# Minibinder variants against a Lactobacillaceae DUF72 protein

The target was a DUF72 domain-containing protein from Lactobacillaceae.

Target sequence: MINIGLTTFADHPDLSVNGGKTARLSEYSSHFPIVEMDTPFYAIPRQSTLEHWQNQAPDNFQFILKANQLMTQHDVAKGDPVPNEDRIESFKEYLRAIQPLVNSTQLKTVLFQFPPTFKLDVDAIEYLRRVREYMGGLSVSVEFRDDSWYANEVRDDVRNYFKELEFTLVAPDEPHTLNVGVPFEPIVTNEHLIFLRLHGRNVKGWTNPTGNWRTERTLYNYSEDELQEIAQLAKQLDQQTEEVIIIFNNNAGHDAAKNALRLKEILGIEYDDLSPLQMDLF

Starting binder: SEEYERRKKEHEEALKNIKTLKEYREYAKKQIAEVEEENKKGPESKDKLYVLLLIFLDRVLIAVYRAERQ

Here is the predicted structure of the unmutated complex.
């Protein structure tokens, strides 16, 4: 089963029924069965926020939630580490906050996107073990930004370790020239879930930022040939897992929604149980 | 590496002589702590060795936790 979605529901004007600058979740969920919410990275949400999202989408609609920046050691990457007790508390607070989606079976996976400073070493292995312990039986997906995890001499060991941890290794599509980024190379670690995250291939935006790094890094429009290649890859991966998730994060030029809709057409997918498309014409 | 394979085989041989889940857990935890201590004192040239050993030992510990849930 191949499920396509985007990061955030709102930043997609092409999905707004009345031509608004942003889309409602009810509008988003008329097109896609899943969304990745990245806002928990910056601030752990209140349960009432998640309950509000649930009310705007079908009962079977799925959420991916990005882990908080403390849980993925982004404080360490910035050179301002919090005490270990505060890091542990961030896991506890996060787990309490996400319970509405856990209880409704609408939490697909928690995305642990680590910074480039999170490299393959003894401390990182110890930390991943702790992540499994803190997250219990919840689905965990991990995205690395350092290529040490993909080195030929460790690749099989890392893959087998992720299988034992029951982690999904996210395959990011990002520029990876000159030792920048990670290769777009899906490694199957979970027979229940494969996760492709498509950031776009803007080499200039990743290597020569002008101060708006987030915006420049996600400014990309996938070509027809690239979407055809992604479709073929997704079909091949679908034979190895129960579910393939494809999330478009190329939001800066508002191309993500168009690219995702085109990929859905190429794959010939019709999702059941989507929200009805409402028009305010009457 | 040859050192990793030698040490892995030593662990595998020791594990054959263990019969209880409690003994497996205690063995894995002790060996993990020893590898972590060796890493703190060892040369950087052995960093990959210690990573691979920890991966192997963690898989033993995870397998114990899985068996205990059954």
């Amino acid at each position: 089963m191949i499920n396509i979605g985007l990061t955030t529901f709102a930043d997609h004007p092409d999905l707004s029924v009345n031509g608004g600058k942003t889309a409602r979740l009810s509008e988003y969920s008329s097109h896609f069965p899943i969304v990745e919410m990245d806002t928990p990275f910056y601030a752990i949400p209140r349960q009432s926020t998640l309950e509000h999202w649930q009310n705007q989408a079908p009962d079977n609609f799925q959420f991916i939630l990005k882990a908080n920046q403390l849980m993925t050691q982004h404080d360490v990457a910035k050179g301002d580490p919090v005490p270990n007790e505060d890091r542990i508390e961030s896991f506890k607070e996060y787990l309490r906050a996400i319970q509405p989606l856990v209880n409704s079976t609408q939490l697909k996976t928690v995305l642990f996107q680590f910074p480039p400073t999170f490299k393959l070493d003894v401390d990182a292995i110890e930390y991943l073990r702790r992540v499994r312990e803190y997250m219990g039986g919840l689905s965990v997906s991990v995205e690395f930004r350092d290529d040490s995890w993909y080195a030929n001499e460790v690749r099989d060991d890392v893959r087998n370790y992720f299988k034992e941890l029951e982690f999904t290794l996210v395959a990011p599509d990002e520029p990876h020239t000159l030792n920048v980024g990670v290769p777009f190379e899906p490694i199957v670690t979970n027979e229940h879930l494969i996760f492709l995250r498509l950031h776009g291939r803007n080499v200039k935006g990743w290597t020569n930022p002008t101060g708006n790094w987030r915006t420049e890094r996600t400014l990309y429009n996938y070509s027809e040939d690239e979407l055809q290649e992604i479709a073929q890859l997704a079909k091949q991966l679908d034979q190895q897992t129960e579910e393939v998730i494809i999330i478009f994060n190329n939001n800066a030029g508002h191309d993500a929604a168009k690219n995702a809709l085109r990929l859905k057409e190429i794959l010939g997918i019709e999702y059941d149980d989507l929200s009805p498309l409402q028009m305010d014409l009457f | 590496s040859e050192e990793y394979e030698r040490r892995k085989k030593e662990h595998e041989e020791a594990l054959k002589n263990i019969k209880t889940l409690k003994e497996y857990r205690e063995y894995a935890k002790k060996q993990i702590a020893e590898v972590e201590e060796e890493n703190k004192k060892g040369p950087e040239s052995k960093d990959k060795l210690y990573v691979l050993l920890l991966i192997f030992l963690d898989r033993v510990l995870i397998a114990v936790y899985r068996a205990e849930r059954q």

Nothing was measured in the lab: every structure and outcome here is a computational prediction.

## Helix 3 and neighbouring helix 2

The first variant combined Lys48→Leu, Ile55→Val and Ile62→Thr on binder helix 3. Lys48 had formed a salt bridge with target Glu153, Ile55 had rested against target Ile125, Asp157 and Tyr161, and Ile62 against target Glu164 and Leu165. The prediction classed the set as strongly affinity-reducing. No reliable bound arrangement emerged. Removing a charge pair while shrinking two hydrophobic side chains probably cost too much, and the starting design remained the current lead.

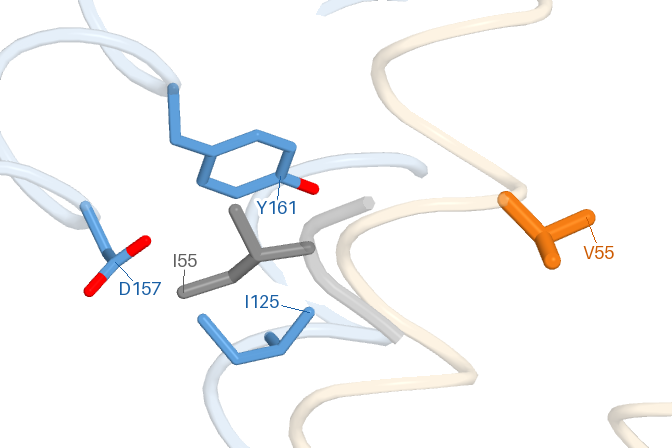
Ile55→Val overlaid on the earlier design's pose, with the old side chain gray, the new one orange, and target Ile125, Asp157 and Tyr161 blue. The close-ups each come from a single predicted structure, whose polar contacts are dashed; the text goes by what most predictions agree on, which may be fewer bonds.

Next came Glu36→Leu on helix 2, with Asp47→Gln and Lys48→Arg on helix 3. Glu36 had paired with target Arg129 but sat near the negative target Glu126, Asp47 had no lasting partner, and Lys48 had bridged to target Glu153. These edits were expected to strengthen the complex greatly, and all three were carried forward. Leu36 lay against target Val122 and Glu126, Arg48 reached target Glu153 and Val154, and Gln47 stayed free. Binder Leu54 and Leu61 also met target Glu126 and Arg129, respectively. Relieving repulsion at position 36 plausibly helped, although binder Asp58 now approached the same target glutamate.

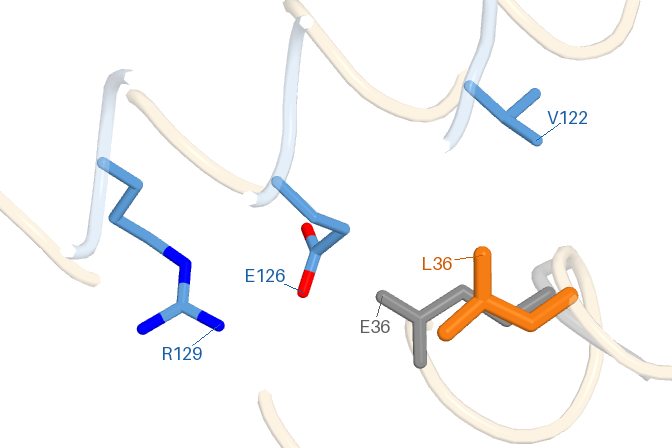
Glu36→Leu beside target Val122, Glu126 and Arg129.

Tyr24→Lys changed a helix 2 residue with no persistent target contact. For this variant, predicted binding was stronger than the current lead's, so the edit was kept. Lys24 made no persistent contact either, leaving the gain unexplained by the interface.

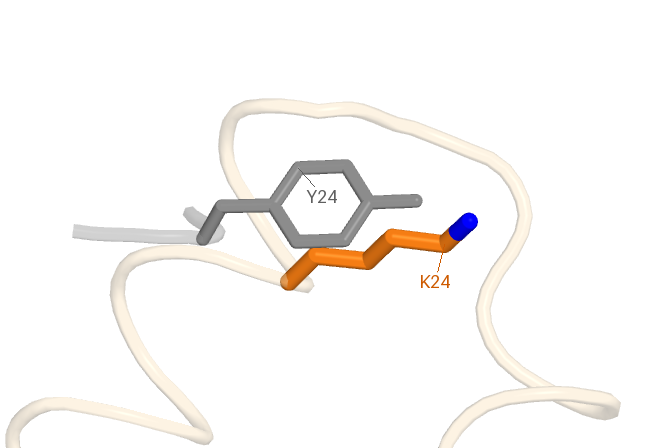
Tyr24→Lys, with no target residue near enough to show.

## The patch around target Val122

Val51→Met altered a helix 3 residue nestled against target Leu120, Asp121 and Val122. The computed verdict was strongly affinity-reducing. Methionine touched the same three residues, but contacts shifted elsewhere. Binder Arg48 moved its salt bridge from target Glu153 to Asp157, and binder Arg59 came away from target Asn160 and Tyr161. The longer side chain may have displaced the helix from a spot that valine already filled.

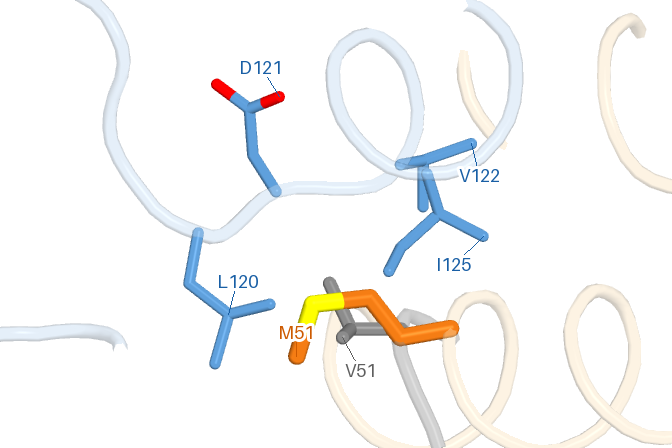
Val51→Met among target Leu120, Asp121, Val122 and Ile125.

Lys24→Tyr was then paired with Tyr50→Arg. Lys24 had been clear of the target, while Tyr50 on helix 3 had only grazed target Val122. The pair was expected to weaken the complex substantially. Arg50 also just grazed that valine, binder Gln47 gained contact with target Asp121, and binder Arg59 lost a salt bridge to target Glu164. Undoing the helpful edit at position 24 probably contributed, but the share due to Arg50 was not isolated.

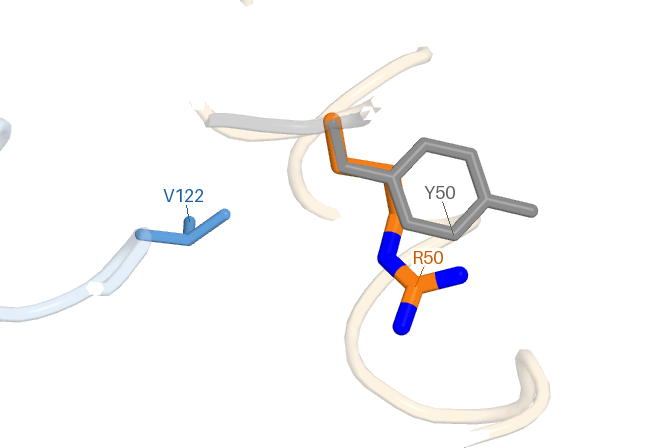
Tyr50→Arg next to target Val122.

## The surface around target Arg129 and Glu164

Tyr65→Glu and Arg66→Lys sat near the C-terminal end of helix 3. Tyr65 had no regular partner, whereas Arg66 had formed salt bridges with target Glu164 and Glu166 and a hydrogen bond to the Glu164 backbone. Binding was predicted to be stronger than the current lead's, and both edits were adopted. Lys66 preserved those interactions, and Glu65 added a salt bridge to target Arg129. Binder Ile62 also reached that arginine, and Tyr4 on binder helix 1 gained a hydrogen bond to target Asp157. The new charge pair was a plausible cause, though neither edit was tried alone.

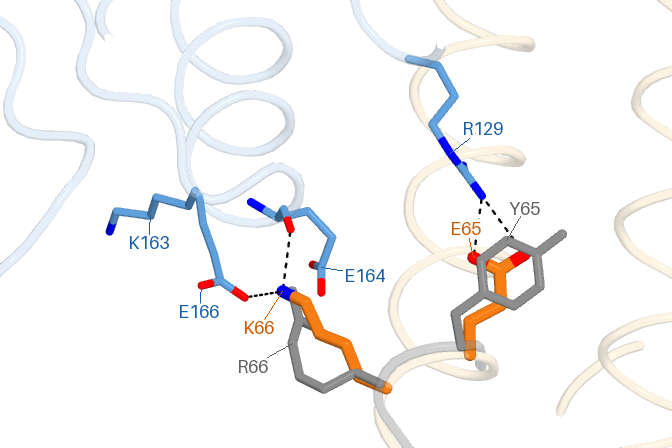
Arg66→Lys and Tyr65→Glu with target Arg129, Lys163, Glu164 and Glu166.

Another helix 3 variant carried Arg59→Trp, Leu61→Glu and Ala63→Arg. Arg59 had lain across target Asn160, Tyr161 and Glu164, while Leu61 had brushed target Arg129 and Ala63 had brushed target Glu164. The combination was classed as affinity-reducing in the prediction. Arg63 made a salt bridge with target Glu164, but Glu61 stayed marginal, and Trp59 kept only target Tyr161 and Glu164. A rigid, neutral ring may have suited this acidic area less well than a flexible arginine.

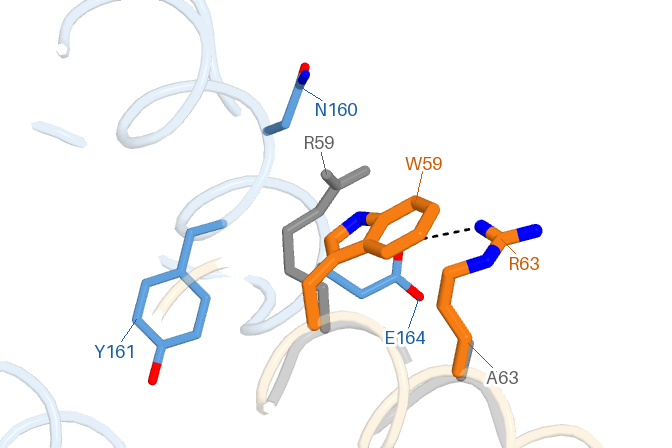
Arg59→Trp and Ala63→Arg facing target Asn160, Tyr161 and Glu164.

Arg48→Lys, Ile62→Arg and Lys66→Gln spanned helix 3. Arg48 had engaged target Glu153 and Val154, Ile62 had fitted against target Arg129, Glu164 and Leu165, and Lys66 had held target Glu164 and Glu166. Together the edits were expected to leave the complex much weaker. Lys48 still paired with target Glu153, but Arg62 retained only target Leu165, and Gln66 had no stable contact. Losing the salt bridges at position 66 and placing a positive charge near target Arg129 were both likely costs.

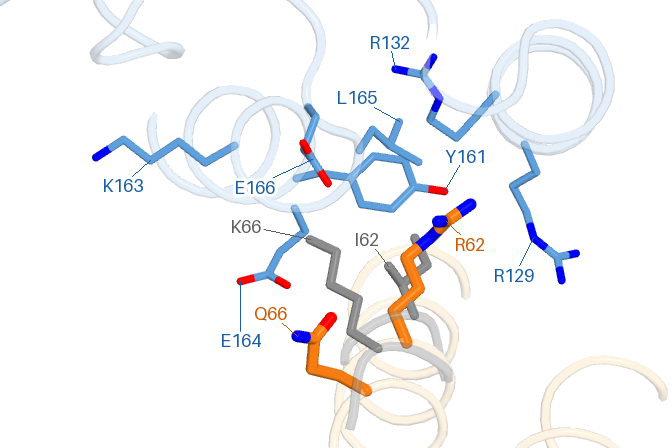
Ile62→Arg and Lys66→Gln with target residues including Arg129, Glu164, Leu165 and Glu166.

Ile62→Trp and Lys66→Tyr put aromatic rings where isoleucine had met target Arg129, Glu164 and Leu165 and lysine had paired with target Glu164 and Glu166. For this variant, expected binding fell far below the current lead's. The binder could not be placed with confidence, so its new contacts were unknown. Crowding at position 62 and loss of charge at 66 were reasonable suspects.

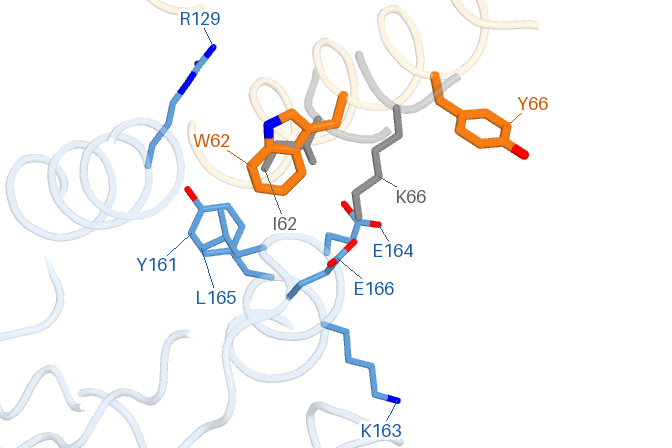
Ile62→Trp and Lys66→Tyr near target Arg129, Tyr161, Glu164, Leu165 and Glu166.

Val51→Lys, Asp58→Phe and Ile62→Trp followed. Val51 had occupied the target's Leu120 to Val122 patch, and Ile62 had sat by target Arg129, Glu164 and Leu165. Between them, Asp58 had made a salt bridge to target Arg129 and a hydrogen bond to target Tyr161. The modelled effect was severely affinity-reducing, with no dependable binding geometry. Phenylalanine could supply neither of aspartate's polar interactions, although the other two enlarged side chains might equally have been responsible.

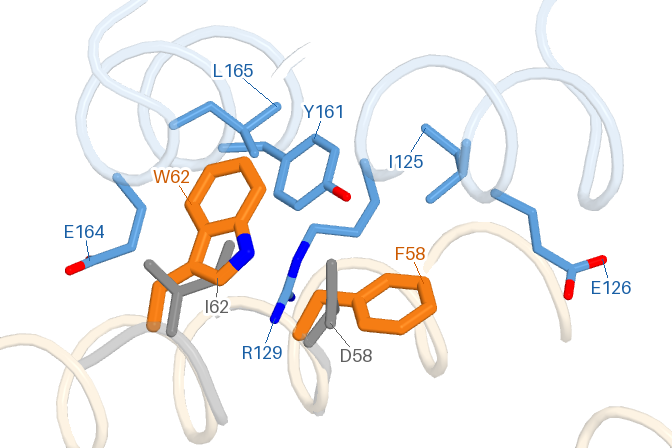
Ile62→Trp and Asp58→Phe overlaid on the earlier design's pose, with target Ile125, Arg129, Tyr161, Glu164 and Leu165.

Leu61→Val shortened a side chain that had only skimmed target Arg129. The edit was expected to leave the complex essentially unchanged, and it was not retained. Val61 made the same glancing contact, suggesting that this peripheral position depended little on side-chain length.

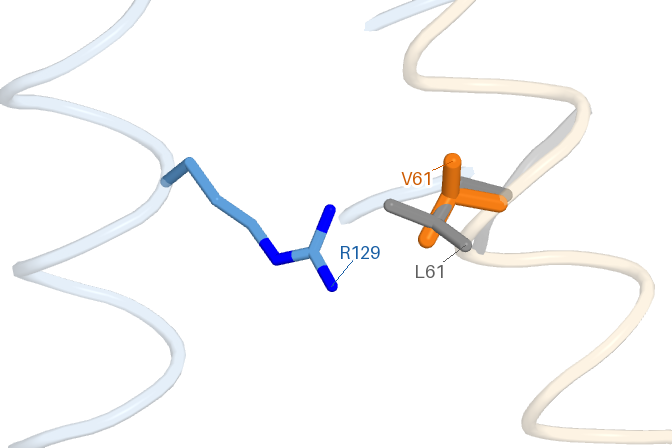
Leu61→Val beside target Arg129.

## Target Glu126 and the face of binder helix 3

Leu36→Glu restored the starting residue on helix 2, where leucine had leaned on target Glu126. Predicted binding was weaker than the current lead's. Glu36 still touched that glutamate, bringing two negative charges together, and binder Tyr4 lost its hydrogen bond to target Asp157. This single edit supported a contribution from Leu36 itself, probably because it covered the spot without repulsion.

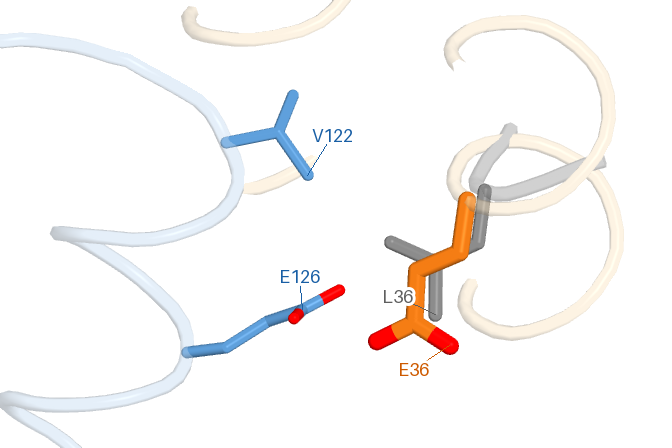
Leu36→Glu alongside target Val122 and Glu126.

Val51→Arg and Ile55→Phe enlarged residues one helical turn apart. Val51 had contacted target Leu120, Asp121 and Val122, and Ile55 had contacted target Ile125, Asp157 and Tyr161. The pair was computed to be sharply affinity-reducing. Arg51 traded target Val122 for Ile125, and Phe55 added target Leu120, but binder Arg48 lost its salt bridge to target Glu153 and its contact with target Val154. As with Met51, extra bulk may have kept the helix from seating well.

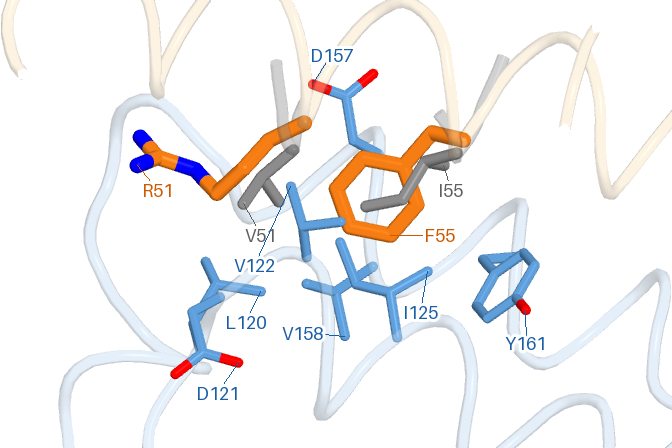
Ile55→Phe and Val51→Arg among target Leu120, Asp121, Val122, Ile125, Asp157 and Tyr161.

Ile62→Met replaced the branched side chain lying against target Arg129, Glu164 and Leu165. Binding was expected to be on par with the current lead's, so isoleucine stayed. Met62 kept those partners and also reached target Tyr161. The site apparently accepted another hydrophobic residue of similar volume, without rewarding the added contact.

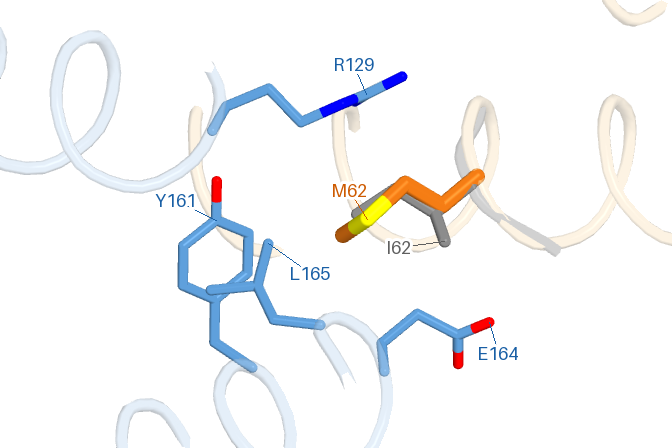
Ile62→Met with target Arg129, Tyr161, Glu164 and Leu165.

## Binder position 39 and the helix 3 contacts

Asn39→Gly on helix 2 came with Arg48→His and Tyr50→Met. Asn39 had rested on target Val122, which Tyr50 had lightly touched, and Arg48 had paired with target Glu153 while contacting target Val154. For this variant, modelled binding was weaker than the current lead's. Gly39 and Met50 scarcely reached target Val122, and His48 kept target Val154 without the salt bridge. A new bridge from binder Lys40 to target Asp123 apparently did not compensate. Lost charge, lost packing and glycine's poor helix propensity could each have mattered.

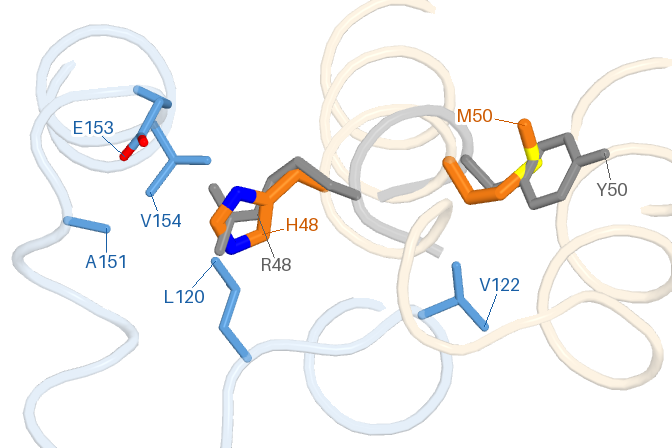
Arg48→His and Tyr50→Met near target Leu120, Val122, Glu153 and Val154.

Asn39→Arg, Val51→Lys and Arg59→Lys changed two residues that had touched target Val122 and one that had spanned target Asn160, Tyr161 and Glu164. The predicted classification was strongly affinity-reducing. No trustworthy pose was available to explain it. A long, charged side chain at position 51 was a likely problem, since every variant that replaced this valine fared far worse.

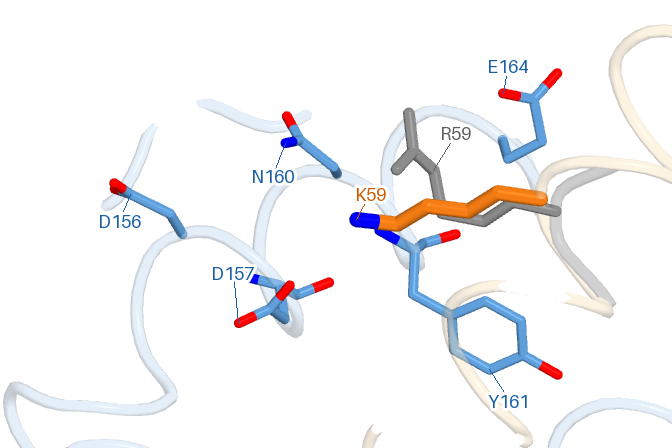
Arg59→Lys overlaid on the earlier design's pose, with target Asp156, Asp157, Asn160, Tyr161 and Glu164.

## The whole interface

The best design overall carried Tyr24→Lys, Glu36→Leu, Asp47→Gln, Lys48→Arg, Tyr65→Glu and Arg66→Lys. It was predicted to bind far better than the start, with a confidently modelled interface.

Final binder: SEEYERRKKEHEEALKNIKTLKEKREYAKKQIAEVLEENKKGPESKQRLYVLLLIFLDRVLIAVEKAERQ

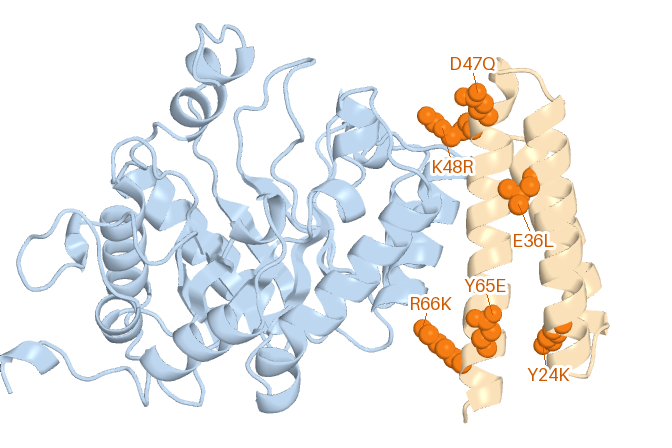
The final complex, with the target pale blue, the binder pale orange, and side chains that differ from the start as orange spheres.

The predictions favored an interface carried by binder helix 3, with modestly sized hydrophobic side chains along one face. Val51 and Leu54 covered the region around target Val122, Leu52 and Ile55 lay along target Val154 to Tyr161, and Ile62 met target Leu165. Valine was preferred at position 51, whereas 62 also accepted methionine and 61 accepted valine.

Around that strip, the favored design matched the target's charges. Binder Arg48 faced target Glu153, binder Lys66 faced target Glu164 and Glu166, and binder Asp58 and Glu65 shared target Arg129, with binder Arg59 lying across target Tyr161. On helix 2, Asn39 touched target Val122, leucine was preferred to glutamate at 36, and lysine to tyrosine at 24 for reasons the contacts did not reveal.

The clearest things to avoid in these predictions were a longer side chain at binder position 51 and a negative charge at 36. Combined edits also argued, less directly, against aromatic residues at 55, 58, 59 and 62, polar or charged residues at 62, and removing the positive charge at 48 or 66.